# Mutating a nanobody against an EAL domain-containing protein

The target is an EAL domain-containing protein from Chromobacteriaceae, possibly a single domain of it.

Target sequence: MHYQPQLDCRSGRVIGAEALMRWNSSALGRWVSPADFIPLAERDGFIVELGDWSMAHVMRTLRAWQDAGCLPAGFKMAINLSARQLTPALPARVACLLGETGIAPSLIELEITESYFSPDMAAMADIARQLRRLGLRLAIDDFGTGYSILAHLRHIPANTVKIDRGLTRKVLSVARDHIIMRNLIRMIRDLGMQSVCEGVETAEELAALREMGADAWQGFLSTPAVSAEEFIGFLALAPLKRAG

Starting nanobody: QVQLQESGGGLVQAGGSLRLSCAASGRDISNYDLGWYRQAPGKEREFVATIYDDGTTFYADSVKGRFTISRDNAKNTVYLQMNSLKPEDTAVYYCAAAAIEEDPEYGVELIVIYWGQGTQVTVSS

Structure prediction before any mutation:
């Protein structure tokens, strides 16, 4: 597992992280991209076992960081959830893992991709409510990448909306995308949710997003996703002050 | 703008000690958080220790009780005292200086990390 920091748009401080699967293939002698192995795991049904393992692994890692005393107040760990994992059995499994690790539920934010919204919206909403009753946070991921429907936001008790890098990439150069981004950020705030902008690579992009009122960001302007062993150094940066 | 140069690496027997130094130039680093990272061959870079501008320290579990980070702001220098060295401590050691800096063109607050060139530490069994 690798971790990418999420940063506050106003202060620049680390306020969370996204946990990202990484596969170091001994057969290929290199790291395999999630874009290559996640679709295969989904086709084979292995994604449920892989997703459960990754969730447990991340929660144990969080326990270690909590015990080390390096987690800032309000820190959250975002964990990606596949559609196949979003079943009636999931809340009990998450409750079990919370009990085993002893971490506060508020440290965990489960990310649901917008494309998971099926004809069975009521069942998905019920699972989401059960997860929220455990004290977890929920995020809607990949918003703005496809048939994004505002009606879905009304029915899912999410805390966060993650805005895809495809929209971020065009915020400075495409007038229509600039308008869409500004209104989306405003709507997210008006619904009482946080915005996280993905794929921020330049200070100019960040300045525009901050002006629009975005809450948080992640992207290569800070760092790509790094190992747990390197990421604990980013957690140590939480008390940073302004240079001189 | 900040340049960091490590020294003090070398070959040492297991159980031995080394003291790494990292001198900063170009800017006074008194307000920076200073740290040490290491990277063994074929592995990813990992955190070792940090010392904040107020002198508070934080260590990776793998080095607690064996390594000590310190700073001398008058000399613009950070140190890593490494005791009870193990073969697993073999790596290139990098110093780092980090702060939040305002981007001069766009005015956003960013975490900026300056890295040293690295110094090799080799612990023989």
């Amino acid at each position: 597992m690798h971790y990418q920091p999420q940063l506050d748009c106003r202060s620049g401080r680390v306020i969370g992280a996204e946990a990202l699967m990484r596969w170091n293939s001994s057969a290929l002698g290199r790291w395999v991209s999630p874009a290559d192995f996640i679709p295969l795991a989904e086709r084979d049904g292995f994604i449920v076992e892989l997703g459960d393992w990754s969730m447990a692994h991340v929660m144990r890692t969080l326990r270690a960081w909590q015990d080390a005393g390096c987690l800032p107040a309000g820190f959250k760990m975002a964990i990606n959830l596949s559609a196949r994992q979003l079943t009636p059995a999931l809340p009990a499994r998450v409750a079990c893992l919370l009990g085993e690790t002893g971490i506060a539920p508020s440290l965990i934010e489960l990310e649901i991709t917008e494309s998971y919204f099926s004809p069975d919206m009521a069942a998905m909403a019920d699972i989401a409510r059960q997860l929220r009753r455990l004290g977890l946070r929920l995020a809607i991921d990949d918003f703005g990448t496809g048939y994004s429907i505002l009606a879905h936001l009304r029915h899912i008790p999410a805390n966060t909306v993650k805005i895809d890098r495809g929209l971020t990439r065009k915020v400075l150069s495409v007038a229509r995308d600039h308008i869409i981004m500004r209104n989306l950020i405003r709507m997210i705030r008006d619904l009482g949710m946080q915005s996280v902008c993905e794929g921020v690579e330049t200070a100019e992009e960040l300045a525009a997003l901050r002006e629009m009122g975005a809450d948080a960001w992640q992207g290569f302007l800070s760092t790509p996703a790094v190992s747990a062993e390197e990421f604990i150094g980013f957690l140590a940066l939480a008390p940073l002050k302004r240079a001189g | 703008q900040v340049q960091l140069q490590e020294s003090g690496g070398g070959l040492v027997q297991a159980g031995g000690s080394l003291r790494l130094s990292c001198a900063a130039s170009g800017r006074d680093i008194s307000n920076y958080d200073l740290g040490w990272y290491r990277q063994a061959p074929g592995k990813e870079r990992e955190f070792v220790a940090t010392i904040y501008d107020d002198g508070t320290t934080f260590y990776a579990d793998s080095v607690k009780g064996r390594f000590t980070i310190s700073r001398d702001n008058a000399k613009n220098t950070v140190y890593l005292q490494m005791n009870s060295l193990k073969p697993e401590d073999t790596a290139v050691y990098y110093c780092a200086a980090a702060a939040i800096e305002e981007d001069p063109e766009y005015g956003v607050e960013l975490i900026v990390i300056y890295w040293g060139q690295g110094t090799q530490v080799t612990v023989s069994s």

Residues are numbered sequentially along each chain, not by an antibody scheme. Nothing here is measured: the structures are predictions, and every outcome is inferred from them.

The site combines the target's helix around Ala203 to Arg210, nonpolar residues including Leu7, Trp217 and Leu221, and a C-terminal helix leading into a basic tail. The binder's CDR3 loop reaches all three regions, while CDR1, CDR2 and the framework meet the C-terminal helix and tail. Each design is made from, and compared with, the best design so far.

## Thr50 to Met and Gly107 to Trp

Mutating Thr50 to Met and Gly107 to Trp is predicted to be very damaging. Thr50 originally grazes target Ala236, and the Gly107 backbone hydrogen-bonds to target Arg210. The mutant has no reliable placement, perhaps because one or both larger side chains lack room.

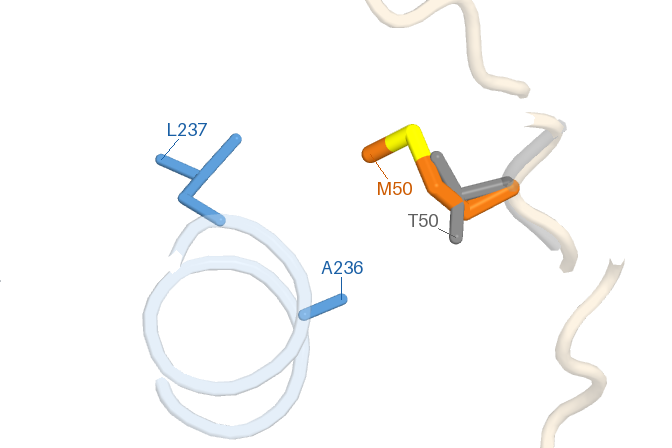
Thr50 to Met, overlaid on the earlier pose, with the old side chain gray, the new one orange and target Ala236 and Leu237 blue. Throughout, dashed lines are the polar contacts of just the one model drawn; the text follows the consensus of the predictions, so the two can differ.

## Tyr32 to Val and Asp103 to Gly

For Tyr32 to Val with Asp103 to Gly, the predicted effect is strongly negative. The original residues rest on target Ala243 and Ala203, respectively, and no dependable complex emerges without them. Lost packing or a more flexible CDR3 could be responsible.

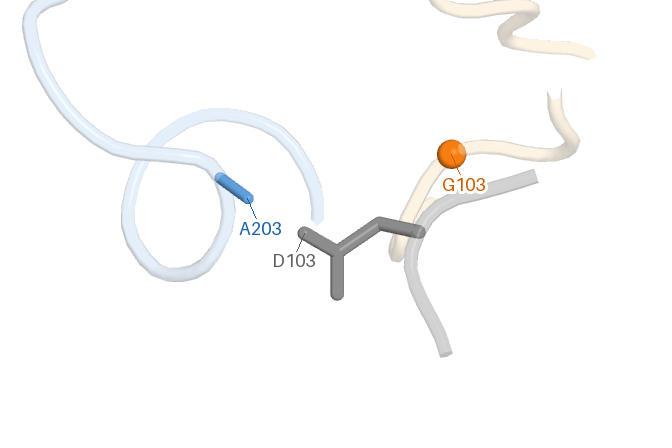
Asp103 to Gly, overlaid on the earlier pose beside target Ala203.

## Val108 to Phe and Ile111 to Gln

Val108 to Phe with Ile111 to Gln is predicted to be damaging. Phe108 stays on the target helix but loses its Arg210. Gln111 meets target Val14 instead of Leu7 and Leu240, and its polar amide may suit these nonpolar surroundings poorly.

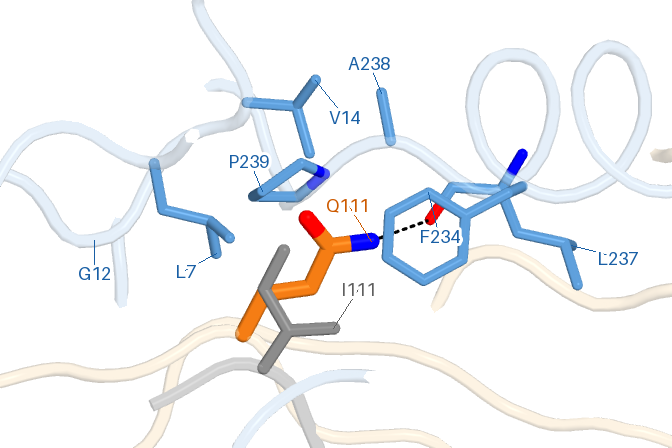
Ile111 to Gln, with target Leu7, Val14 and Phe234.

## Thr50 to Glu and Tyr106 to Phe

Pairing Thr50 to Glu with Tyr106 to Phe has a strongly negative predicted effect. The binder's position becomes uncertain. Phenylalanine lacks the hydroxyl that probably bonds Tyr106 to target Glu204, while glutamate may bury a charge near target Ala236.

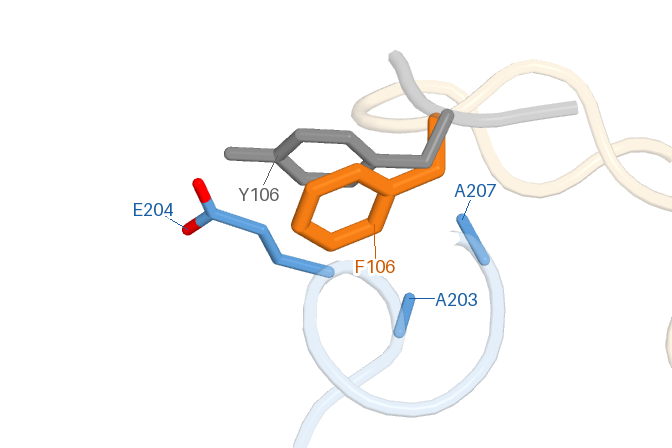
Tyr106 to Phe, overlaid on the earlier pose beside target Ala203, Glu204 and Ala207.

## Asn31 to Ser and Val108 to Met

Asn31 to Ser plus Val108 to Met is predicted to be severely damaging, and yields no trustworthy pose. Asn31 has no lasting target contact, so suspicion falls on replacing the compact valine against target Leu206 and Ala207, though neither mutation is tested alone.

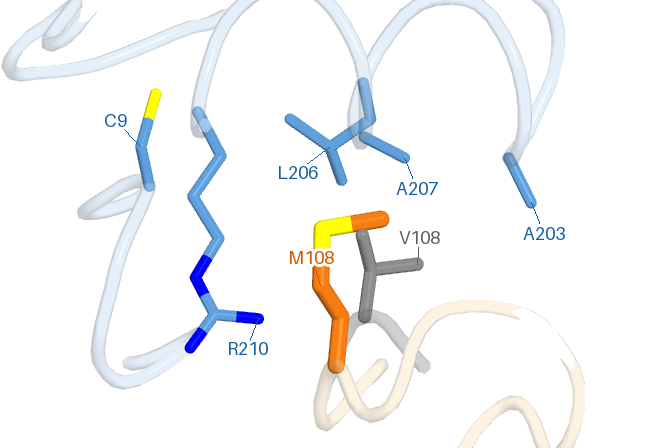
Val108 to Met, with target Ala203, Leu206, Ala207 and Arg210.

## Val108 to Tyr and Ile113 to Leu

With Val108 to Tyr and Ile113 to Leu, the predicted effect is strongly negative, and the complex cannot be modelled reliably. Tyrosine may crowd the helix where valine sits, and leucine may disturb the contact with target Phe234. The starting nanobody remains the best design so far.

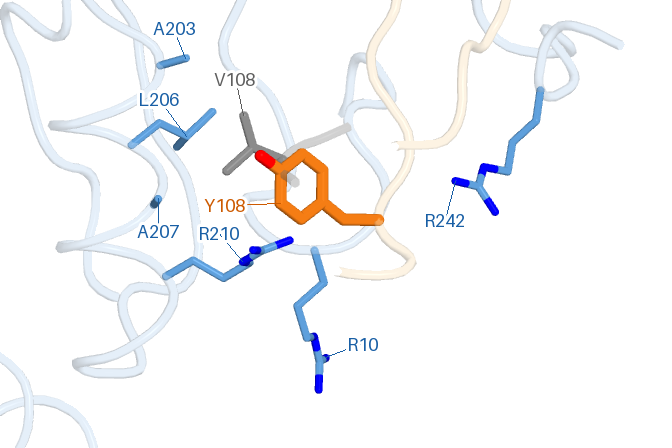
Val108 to Tyr, overlaid on the earlier pose beside target Leu206, Ala207 and Arg210.

## Tyr52 to Arg

Tyr52 to Arg, in CDR2, is predicted to be advantageous and is carried forward. Tyrosine lies against target Ala236 and Pro239 and hydrogen-bonds to the Ala236 backbone. Arginine reaches the target's Ala238 backbone instead, while binder Thr50 takes up a bond to Ala236. A flexible, positive donor plausibly suits the exposed carbonyls where a helix ends.

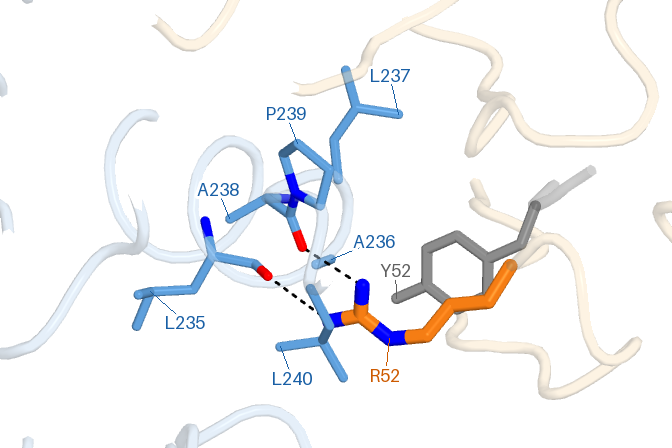
Tyr52 to Arg, with target Ala236, Ala238 and Pro239.

## Asp33 to Asn and Glu109 to Pro

The predicted effect of Asp33 to Asn with Glu109 to Pro is positive, and both are kept. Where Asp33 only skims the target, Asn33 hydrogen-bonds to its Leu237 and Ala238 backbone, probably because an amide can donate bonds that a carboxylate cannot. Binder Arg52 gives up its own bond there.

Pro109 forfeits a salt bridge to target Arg242 but extends its packing to the target's Arg10 and Gly12, and may stiffen CDR3. Either mutation could supply the gain.

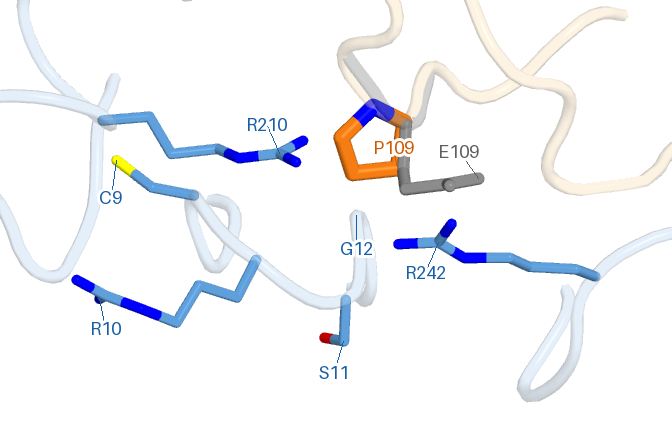
Glu109 to Pro, with target Arg10, Ser11, Gly12 and Arg242.

## Phe58 to Val and Ile113 to Thr

Phe58 to Val with Ile113 to Thr is predicted to be advantageous, giving a new best design so far. Beforehand, Phe58 touches target Cys70 and Ala236, and Ile113 touches target Leu237. The smaller replacements hardly reach these residues, so the contacts do not explain the improvement.

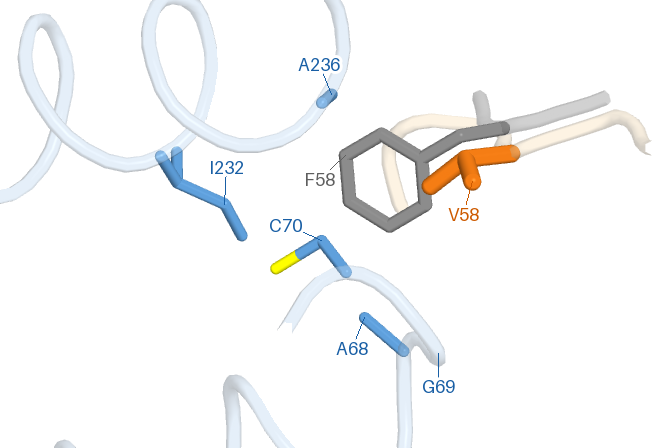
Phe58 to Val, with target Ala68, Cys70 and Ala236.

## Ile100 to Leu

Ile100 to Leu is predicted to be tolerated, with no clear gain, so isoleucine stays. Leucine loses target Arg13 but preserves the packing along the target's tail and both backbone hydrogen bonds, to Lys241 and Ala243. A similarly sized aliphatic side chain appears sufficient.

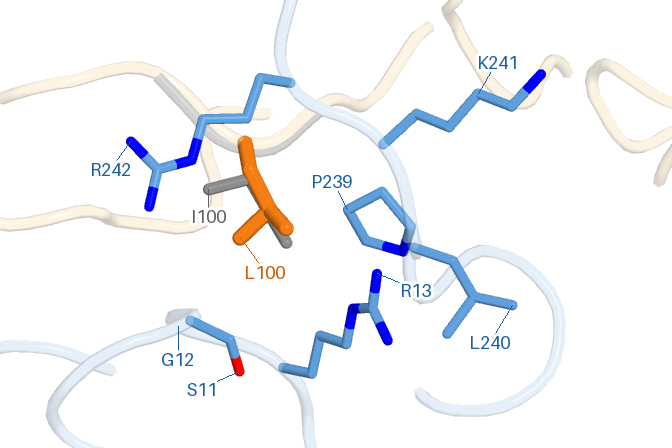
Ile100 to Leu, with target Gly12, Arg13 and Pro239 to Arg242.

## Tyr32 to Glu and Ala99 to Thr

Combining Tyr32 to Glu and Ala99 to Thr has a negative predicted effect. Both original residues lie against target Ala243, and neither replacement does. Framework Tyr37 also loses packing against target Gly233 and Leu237, suggesting a wider shift.

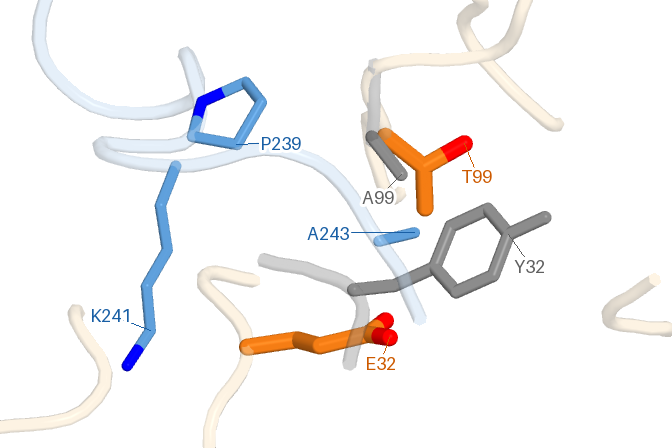
Ala99 to Thr and Tyr32 to Glu, with target Pro239, Lys241 and Ala243.

## Ala99 to Trp and Ile100 to Gln

Ala99 to Trp with Ile100 to Gln is predicted to be highly damaging. Trp99 loses target Ala243, while Gln100 bonds to target Ser11 and Arg13 instead of pairing with the tail. The salt bridge from binder Asp53 to target Lys241 also disappears. The new polar contacts apparently cannot replace this grip.

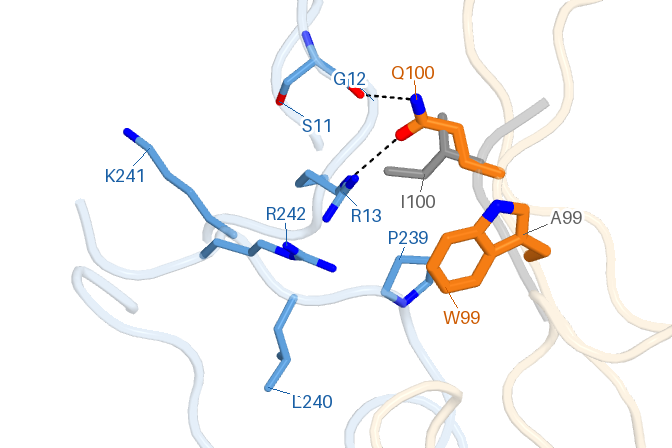
Ile100 to Gln and Ala99 to Trp, with target Ser11, Arg13 and Pro239.

## Arg27 to Asn and Ile111 to Leu

For Arg27 to Asn with Ile111 to Leu, the predicted effect is negative. Position 27 is peripheral before and after. Leu111 trades target Leu7 for Phe234 and Ala238, while binder Tyr32 and Ala99 lose target Ala243. Side-chain branching may therefore matter at 111.

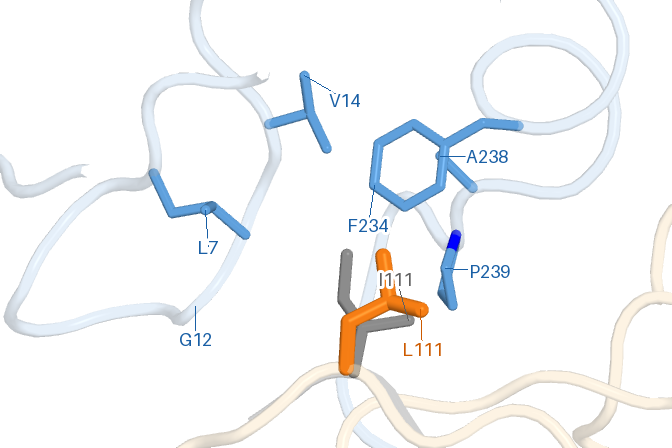
Ile111 to Leu, with target Leu7, Phe234, Ala238 and Pro239.

## Asn33 to Trp and Ile100 to Phe

Changing Asn33 to Trp and Ile100 to Phe is predicted to be very damaging, leaving no convincing bound arrangement. Both original residues hydrogen-bond to the target's C-terminal backbone, and bulky rings may prevent so close an approach.

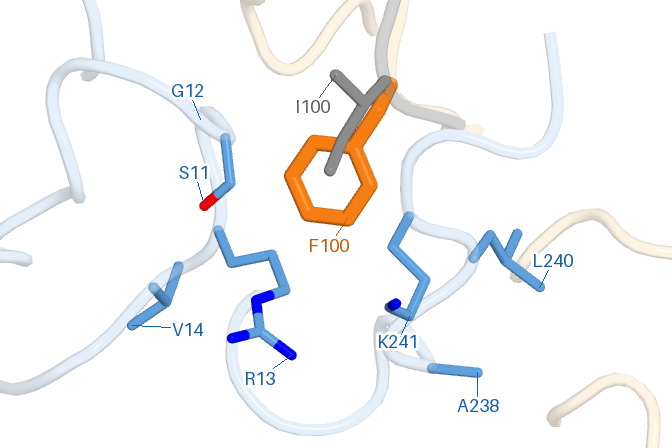
Ile100 to Phe, with target Gly12, Arg13, Leu240 and Lys241.

## Ala98 to Tyr

Ala98 to Tyr alone has a strongly negative predicted effect. Tyrosine keeps alanine's contact with target Leu237 and adds Phe234, but binder Tyr37 loses target Gly233 and binder Tyr32 loses target Ala243. The ring seems to wedge neighbouring surfaces apart.

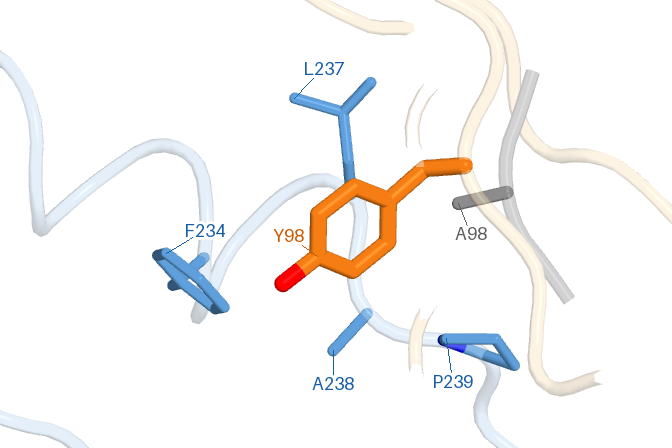
Ala98 to Tyr, with target Phe234 and Leu237.

## Ile100 to Asp and Ile111 to Trp

Together, Ile100 to Asp and Ile111 to Trp are predicted to be severely damaging. Asp100 forms a salt bridge with target Arg13 but loses the packing and backbone bonds along the tail. Trp111 leaves target Leu7 for Ala238. One charge pair seems poor compensation for those losses.

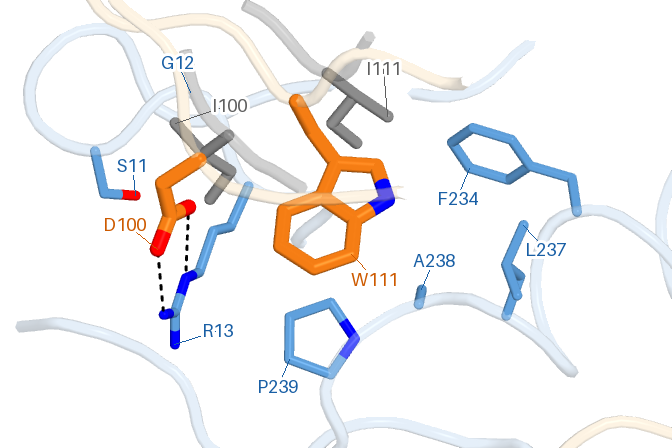
Ile100 to Asp and Ile111 to Trp, with target Arg13, Ala238 and Pro239.

## Leu34 to Ile and Asp103 to Ser

The predicted effect of Leu34 to Ile with Asp103 to Ser is negative. Either residue at 34 merely brushes target Leu237, while Ser103 loses most of the contact with target Ala203. Binder Ile100 also loses its backbone bond to target Lys241, hinting at an indirect change in loop shape.

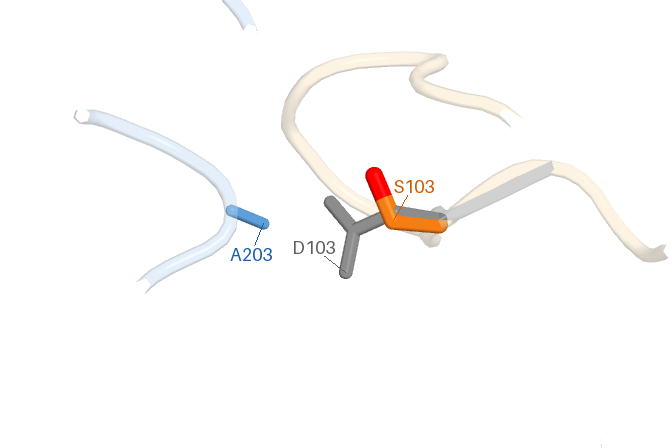
Asp103 to Ser, with target Ala203.

## The resulting design

The best design overall carries Asp33 to Asn, Tyr52 to Arg, Phe58 to Val, Glu109 to Pro and Ile113 to Thr. Their combined predicted effect is strongly positive relative to the start, and the interface is modelled with confidence.

Final sequence: QVQLQESGGGLVQAGGSLRLSCAASGRDISNYNLGWYRQAPGKEREFVATIRDDGTTVYADSVKGRFTISRDNAKNTVYLQMNSLKPEDTAVYYCAAAAIEEDPEYGVPLIVTYWGQGTQVTVSS

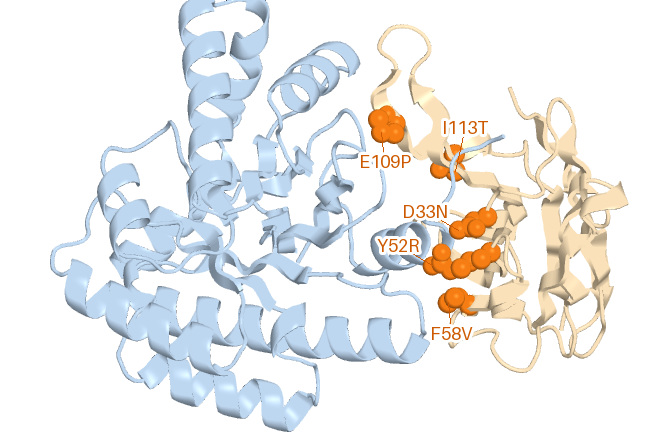
The whole final complex, with the target pale blue, the binder pale orange and the mutated side chains as orange spheres.

## What this target wants from a binder

The predictions favor a binder that holds the backbone of the target's C-terminal helix end and tail. Binder Asn33, Tyr37 and Thr50 offer neutral hydrogen-bonding groups, and Ile or Leu at 100 combines aliphatic packing with backbone pairing. Binder Asp53 and Glu102 complement target Lys241 and Arg242. Arginine is favored over tyrosine at 52, the only gain isolated to one mutation, although its direct bond does not persist.

Elsewhere on the binder, the favored pattern is small residues at 98 and 99, tyrosines at 32 and 106, and nonpolar Val108, Pro109, Leu110 and Ile111. Large side chains appear unnecessary at 58 and 113. Most of these preferences rest on paired mutations or contacts alone.

The predictions argue against a bulky ring at 98 and, less directly, against enlarging 33, 50, 99, 107 or 108, shortening Asp103, or placing polar or aromatic residues at 100 and 111. They disfavor new contacts that come at the cost of the hold on the target's tail.